Side-chain substitutions in a minibinder against a death-on-curing family toxin

The target is a type II toxin-antitoxin system death-on-curing family toxin from Verrucomicrobiota.

Target sequence: MKPTPDDCVHLTIEIVLEIHSEALKNFGGSPAIRDEGLLASAVFAPQSTFGGKSPFTDIIEVAAAYLFYLCGNHPFVDGNKRTAMAAAIVFLRLNGIETKPDSANWEKLVLDVAAGRIDRATTTARLRKLVRIG

Starting binder sequence: MSDEEFRRKALELWKAFLRSLDFEPLDERAEERVKNMSPEEREAFKKLDEDELAIVLFVDYIDNAPE

Co-folded model of the target and the binder:
């Protein structure tokens, strides 16, 4: 039922830019891209293959990669954390994964990733607790 | 799916997520943010109901929280 990392629907840079624009609407902030190369790197790393195959175990790990790399690469002037969270969420829901409603847990996860307090593996483990596998 | 349809779907899914969240009632943090709003922000926030405000403050807090 759920896609695998080799057949899931991935985000594009254009989609991430749309998410970024939407994330800024209510408070403004600069729409500028701080580093286009770091943006491209963050969007394409979850889609990478080695020998034609994804190195990720499942699409929850892929979603965690979007969150982790967008947060870590800081590609925008403003709205990096919001955009990273939104990208991961959109990816999950686009691929049929239902998200849990606990806003405080989503906030804590995103802030821990952005601060560099947790690595990608821990980010994945935390994200698994915020989705409904099923 | 056309690029336009994909963009609409992506934004729809993000907005659906935000509407699905369980928010705590407005707390001391939210009250402090409201008290410190610029006049422009205050005018925009007057148009929002409590659920909309909770969503907006959730998104605002994430971007403005200390790292």

All structures and binding effects described here are computed predictions, not measurements.

1. The predicted binding outcome for V56Q with E67H is a wash relative to the parent sequence, meaning the best design so far. In the binder's fourth helix, Q56 rests against target N26 and F27 as valine does. At the binder's C terminus, H67 gives up a salt bridge to target K81 and only grazes K81 and R117. That charge pair therefore appears dispensable, and the starting design remains the parent.

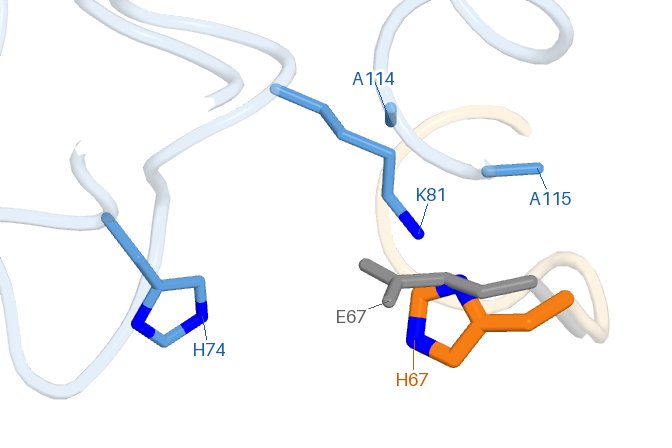
E67H beside target K81, A114 and A115, with the old side chain gray, the new one orange and target residues blue. Here and below, any dashes link polar atoms that lie close in one sampled model; the text follows the consensus of the predictions, so the two can differ.

2. Once F58W and V59L are introduced into helix 4, the predicted interaction strengthens. W58 keeps the phenylalanine's contacts with target M85, S103 and E107, reaches W106, and forms a hydrogen bond to E107. L59 stays against target R82 and adds a backbone hydrogen bond to it. The larger indole, with its NH donor, plausibly suits this partly polar surface, although either substitution could supply the gain. Both are carried forward.

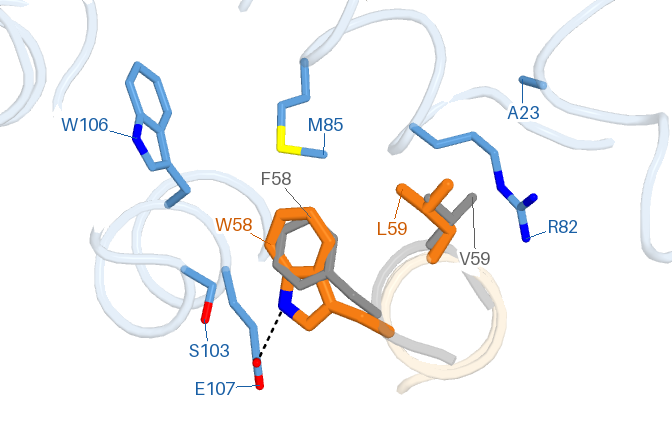
F58W and V59L with target R82, M85, S103, W106 and E107.

3. The variant assessed next carries A44R and F45Y in helix 3, and its predicted binding is stronger than the parent's. A44 has no steady target contact, whereas the longer R44 lies against the target loop at N26 and F27. Y45 only brushes that loop, loosening the phenylalanine's contact with F27. Arginine may more than replace the lost packing, but the two effects cannot be separated. Both substitutions join the parent sequence.

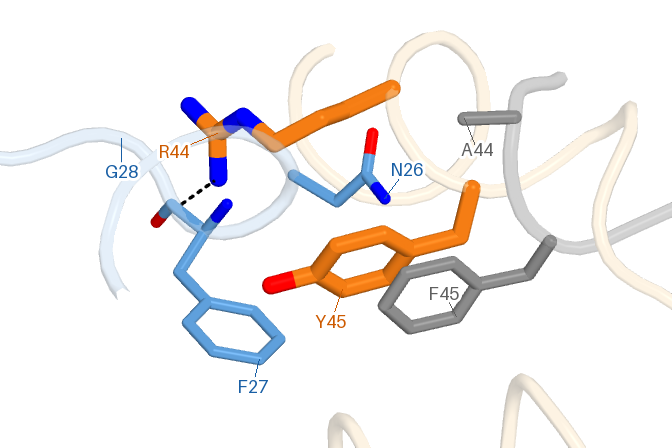
A44R and F45Y near target N26, F27 and G28.

4. Against the target, the A10L and V56A form is predicted to perform worse than the parent. In helix 1, L10 presses against target I15, V90 and L94, where alanine makes only slight contact. In helix 4, A56 loses the valine's contact with target F27. The leucine may crowd the interface, or the lost packing may matter; either way, added hydrophobic contact does not guarantee improvement. Neither substitution is kept.

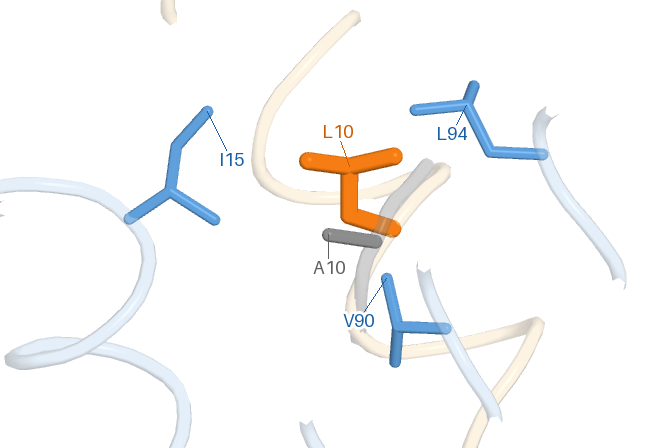
A10L facing target I15, V90 and L94.

5. The sequence containing F6Y and D27R is predicted to bind more tightly. In helix 1, Y6 preserves the ring's contacts with target V9, I15 and L94 and adds a hydrogen bond to the backbone of H10. Position 27, in binder helix 2, has no steady target contact before or after. Satisfying a backbone group with the tyrosine hydroxyl is an attractive explanation, though the charge reversal could act indirectly. This variant becomes the parent.

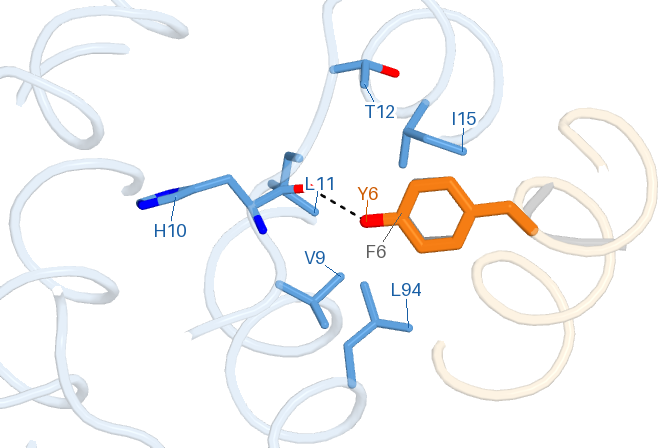
F6Y among target V9, H10, I15 and L94.

6. For L11Y with D22G, the predicted outcome is a large loss. Binder L11, in helix 1, touches target E18 and E22, but tyrosine retains only E22. In the following binder loop, G22 loses the aspartate's backbone-to-backbone hydrogen bond with target P101. Glycine may make this loop too flexible, and the aromatic ring may fit poorly against the target helix. The parent is retained.

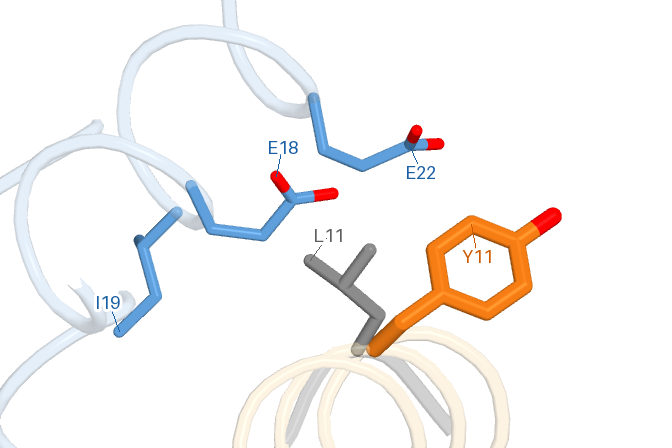
L11Y alongside target E18, I19 and E22.

7. With D22N and Y61D in place, the predicted interaction persists essentially unaltered. Binder N22 maintains the main-chain hydrogen bond to target P101, suggesting that this loop does not need a negative charge there. In helix 4, D61 loses the tyrosine's contact with target E107 at no evident net cost, although opposing effects could cancel. The parent sequence stays as it is.

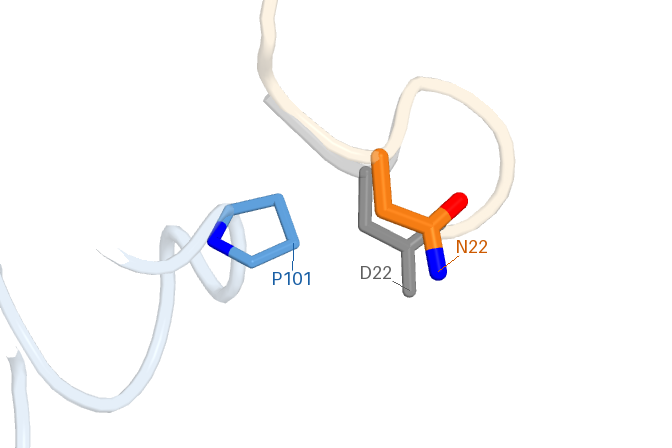
D22N next to target P101.

8. The A16M and D22S variant has weaker predicted binding than the parent. In helix 1, M16 skims target R93 just as alanine does, so its length adds little. Binder S22 loses the backbone hydrogen bond to target P101 and makes only glancing contact with P101 and S103. Aspartate and asparagine may support a loop shape that serine and glycine do not. Both substitutions are set aside.

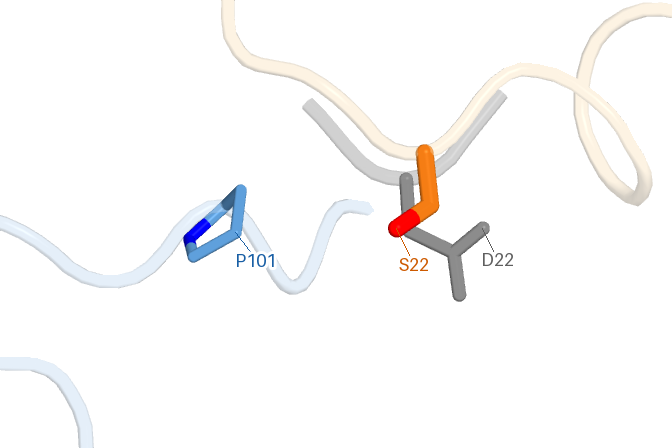
D22S next to target P101.

9. The D60W and E67L form performs worse than the parent in the prediction. In helix 4, W60 meets target F27, as aspartate does. Terminal L67 trades the salt bridge with target K81 for contact with A114, while keeping A115. Backbone hydrogen bonds from binder L59 and I62 to target R82 and K81 also disappear. Since variant 1 tolerates losing the salt bridge, disturbance of helix 4 seems the likelier cause. The parent stands.

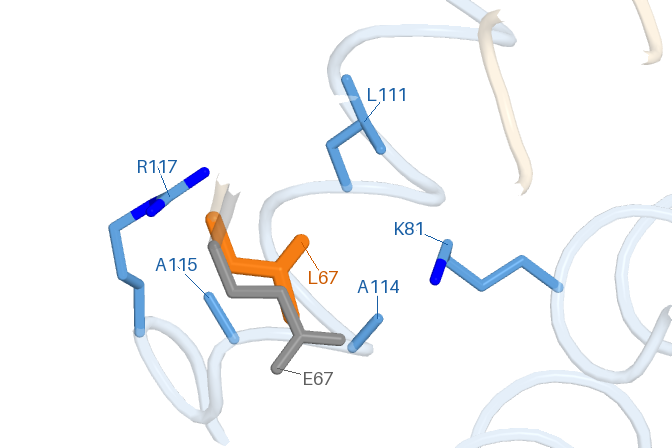
E67L with target K81, A114, A115 and R117.

10. The sequence containing Y61I and D63N is expected to bind more loosely. In helix 4, I61 retains little of the tyrosine's contact with target E107. Binder D63 lies against target G79, hydrogen-bonds with K81 and R82, and forms a salt bridge to R82; neutral N63 keeps only packing and a hydrogen bond with R82. This basic site probably prefers a carboxylate, though the isoleucine may contribute to the loss. Neither change is adopted.

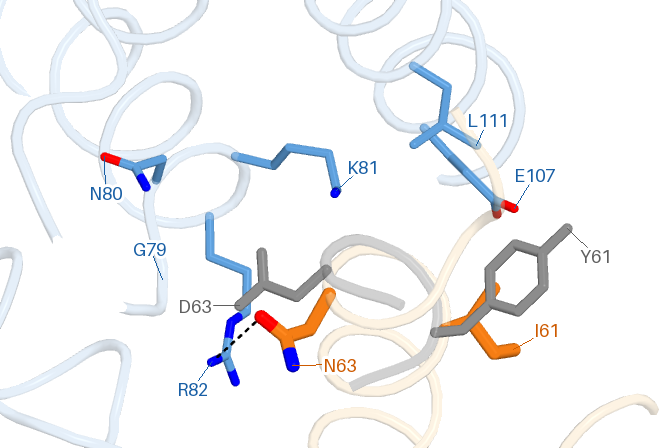
D63N and Y61I with target G79, K81, R82 and E107.

11. The computed binding outcome for V56I with Y61V is a loss. Binder I56 touches target N26 as valine does, while V61 scarcely reaches target E107. Lost contact alone is a poor explanation, because aspartate at position 61 is tolerated in variant 7. Valine and isoleucine both branch at the beta carbon, which may suit this part of helix 4 badly. The parent is unchanged.

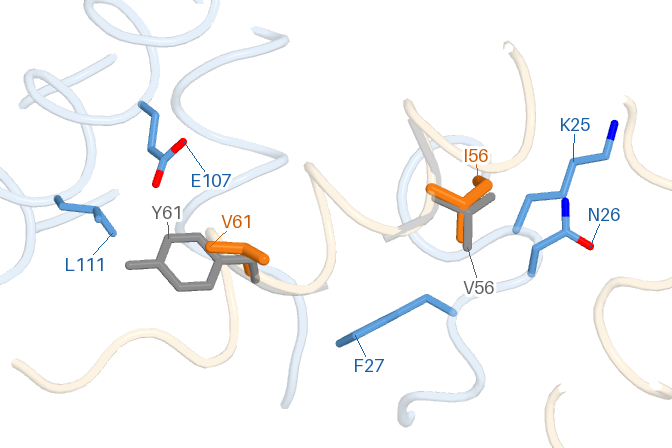
V56I and Y61V with target N26, F27, E107 and L111.

12. Once L26F and I62T are introduced, the modelled interaction weakens. In helix 2, F26 loses the leucine's contact with target S103. In helix 4, I62 sits against target K81, M85 and E107, whereas T62 touches only V110, and the hydrogen bond between binder W58 and target E107 also goes. A small polar residue probably fills this space less well, though both positions lose packing. The variant is dropped.

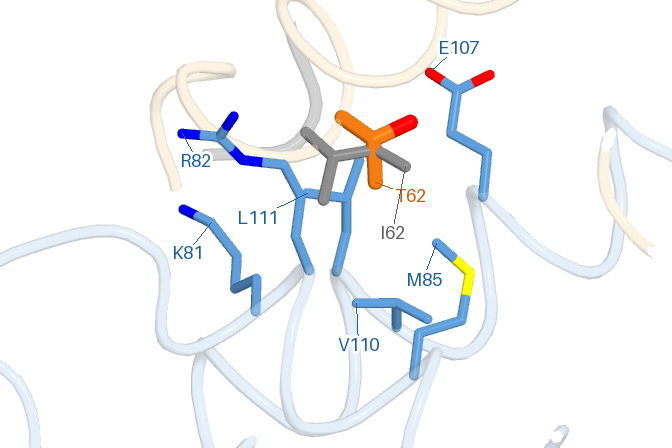
I62T among target K81, M85, E107 and V110.

13. For the K15R and V56A variant, predicted binding is on par with the parent's. In helix 1, R15 preserves the lysine's salt bridge to target E22, while binder A56 draws back from target N26. The apparent tolerance of alanine here points toward A10L as the liability in variant 4, although the parents and accompanying substitutions differ. The parent sequence is kept.

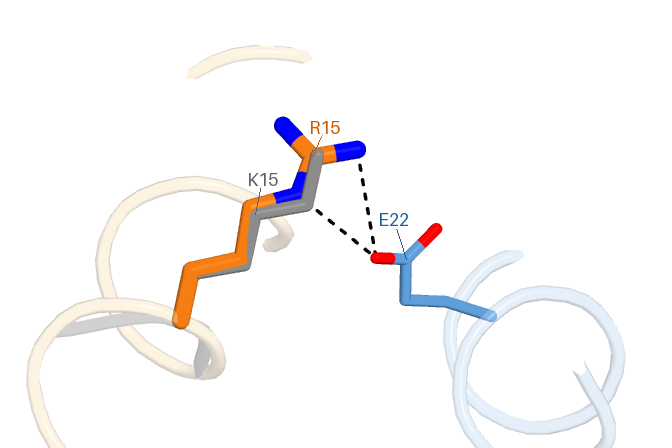
K15R opposite target E22.

14. Against the target, the D22V and W58H form is predicted to perform far worse. In the parent, binder D22 bonds to the backbone of target P101, and binder W58 engages target M85, S103 and E107. The variant cannot be placed reliably on the target, so it offers no new contacts to interpret. An altered loop and a smaller, more polar ring are both possible causes. Neither substitution goes forward.

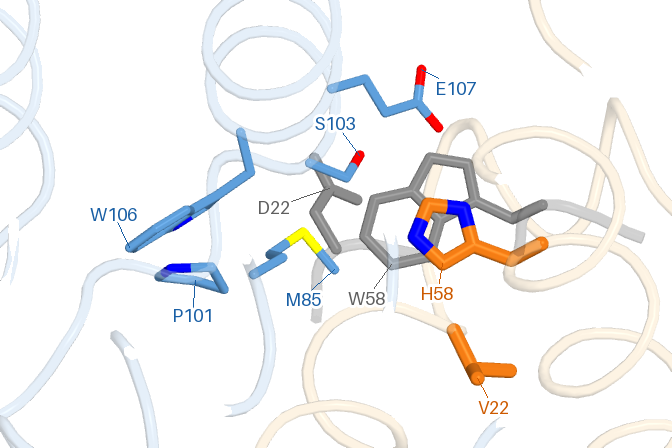
W58H and D22V with target M85, P101, S103, W106 and E107.

15. The sequence containing R7W and L11M, both in helix 1, binds more loosely in the prediction. W7 lies against target E14 and I15 but lacks the arginine's salt bridge to E14 and contact with E18. M11 keeps the leucine's contacts and adds target I19. Removing a positive charge from this acidic patch may outweigh the extra packing. The parent is retained.

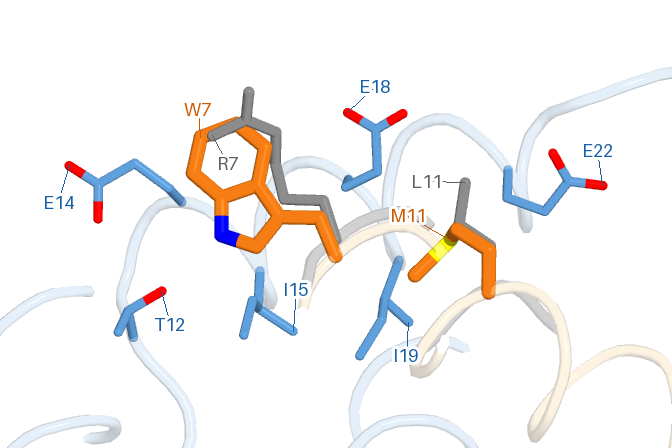
L11M and R7W along target E14, I15, E18, I19 and E22.

16. For R7E with R29M, the predicted result is a loss relative to the parent. Binder E7 still touches target I15 and E18, but now places negative charge close to E14 and E18. In helix 2, M29 forfeits the arginine's salt bridge to target E107. Both changes reduce charge complementarity, which probably explains the result, and neither is kept.

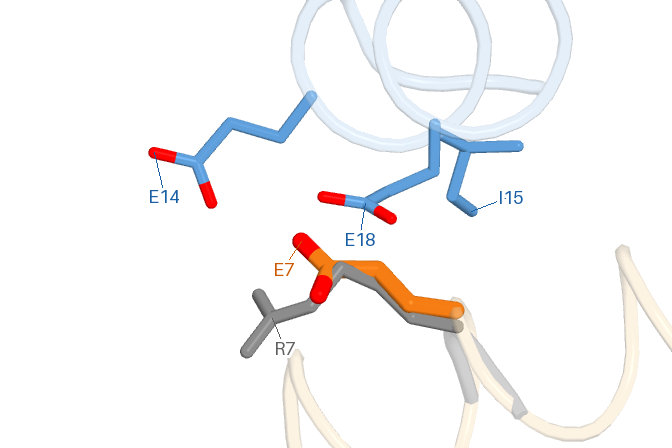
R7E facing target E14, I15 and E18.

17. When Y45N and A65W are introduced, the predicted interaction weakens greatly. In helix 3, N45 hydrogen-bonds with target N26, which the tyrosine only brushes. Near the binder's C terminus, W65 loses the alanine's contact with target L111 and finds no steady replacement. Tryptophan may be too large for that spot, or removing the tyrosine may unsettle the binder's fold. Despite the new hydrogen bonds, the variant is discarded.

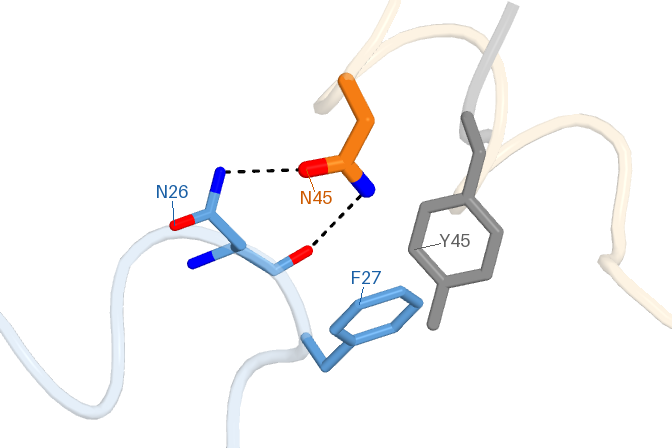
Y45N beside target N26 and F27.

18. The variant with F17Y and L48T shows weaker computed binding than the parent. In helix 1, Y17 keeps contact with target I89, R93 and W106 but loses T99, and binder D22 no longer bonds to target P101. In a binder loop, T48 gives up a faint contact with target N26. The added hydroxyl may fit poorly in this largely hydrophobic site, though L48T could also contribute. The parent stands.

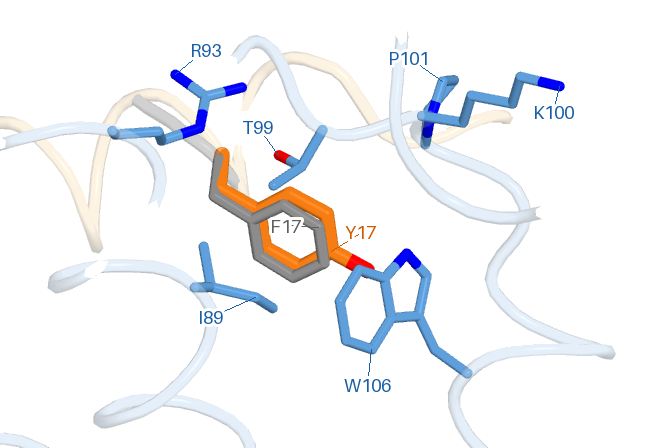
F17Y among target I89, R93, T99, P101 and W106.

19. The K15M and D63E form is predicted to perform on a par with the parent. Binder M15 touches target E22 without the lysine's salt bridge. Binder E63 preserves the salt bridge to target R82 and hydrogen-bonds along the backbone from G79 to R82, while binder L59 loses its bond to R82. Either acidic residue seems acceptable at position 63, although gains there could mask a cost at position 15. The parent is unchanged.

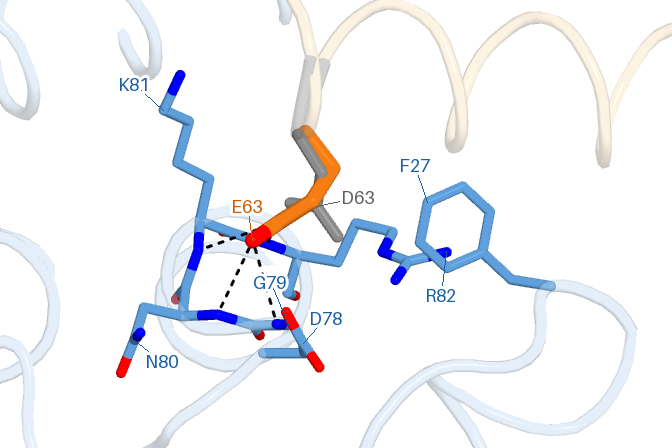
D63E with target G79, N80, K81 and R82.

The best design overall is variant 5, which carries F6Y, D27R, A44R, F45Y, W58 in place of F58, and V59L. Its predicted binding is far better than that of the starting design, and its interface is modelled with confidence.

Final binder sequence: MSDEEYRRKALELWKAFLRSLDFEPLRERAEERVKNMSPEERERYKKLDEDELAIVLWLDYIDNAPE

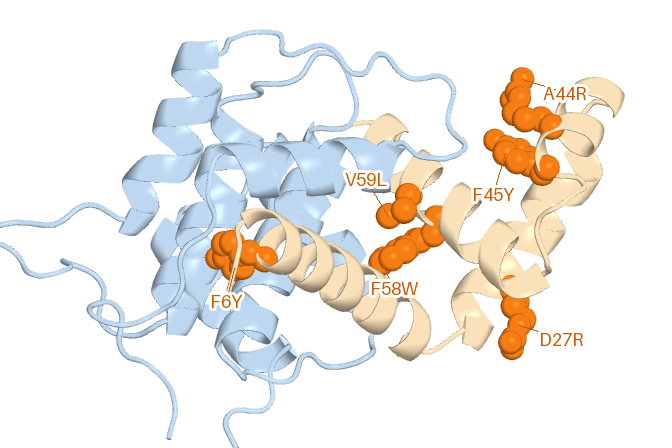
The final complex, with the target pale blue, the binder pale orange and side chains that differ from the start as orange spheres.

The predictions favor an interface carried mainly by binder helices 1 and 4, although paired substitutions make each positional preference an inference. In helix 1, they favor tyrosine at position 6, combining hydrophobic contact with a bond to the target backbone, arginine at 7 facing target E14 and E18, and phenylalanine at 17. The following loop does best with aspartate or asparagine at 22, preserving the backbone bond to target P101. Arginine at binder position 29 complements target E107.

In helix 4, the favored residues are tryptophan at 58, leucine at 59 and isoleucine at 62, covering the target surface around R82, M85 and E107, with a carboxylate at 63 for target R82. Binder R44 and Y45 are favored as a pair, though neither holds a steady contact in the final model. Binder positions 15 and 56 appear more permissive.

The predictions argue against bulky replacements for binder A10 and A65, removal of the positive charge at 7, glycine, serine or valine at 22, beta-branched residues at 61, and smaller polar residues at 58 or 62. They favor adding contacts only where the existing packing and charge complementarity are largely preserved.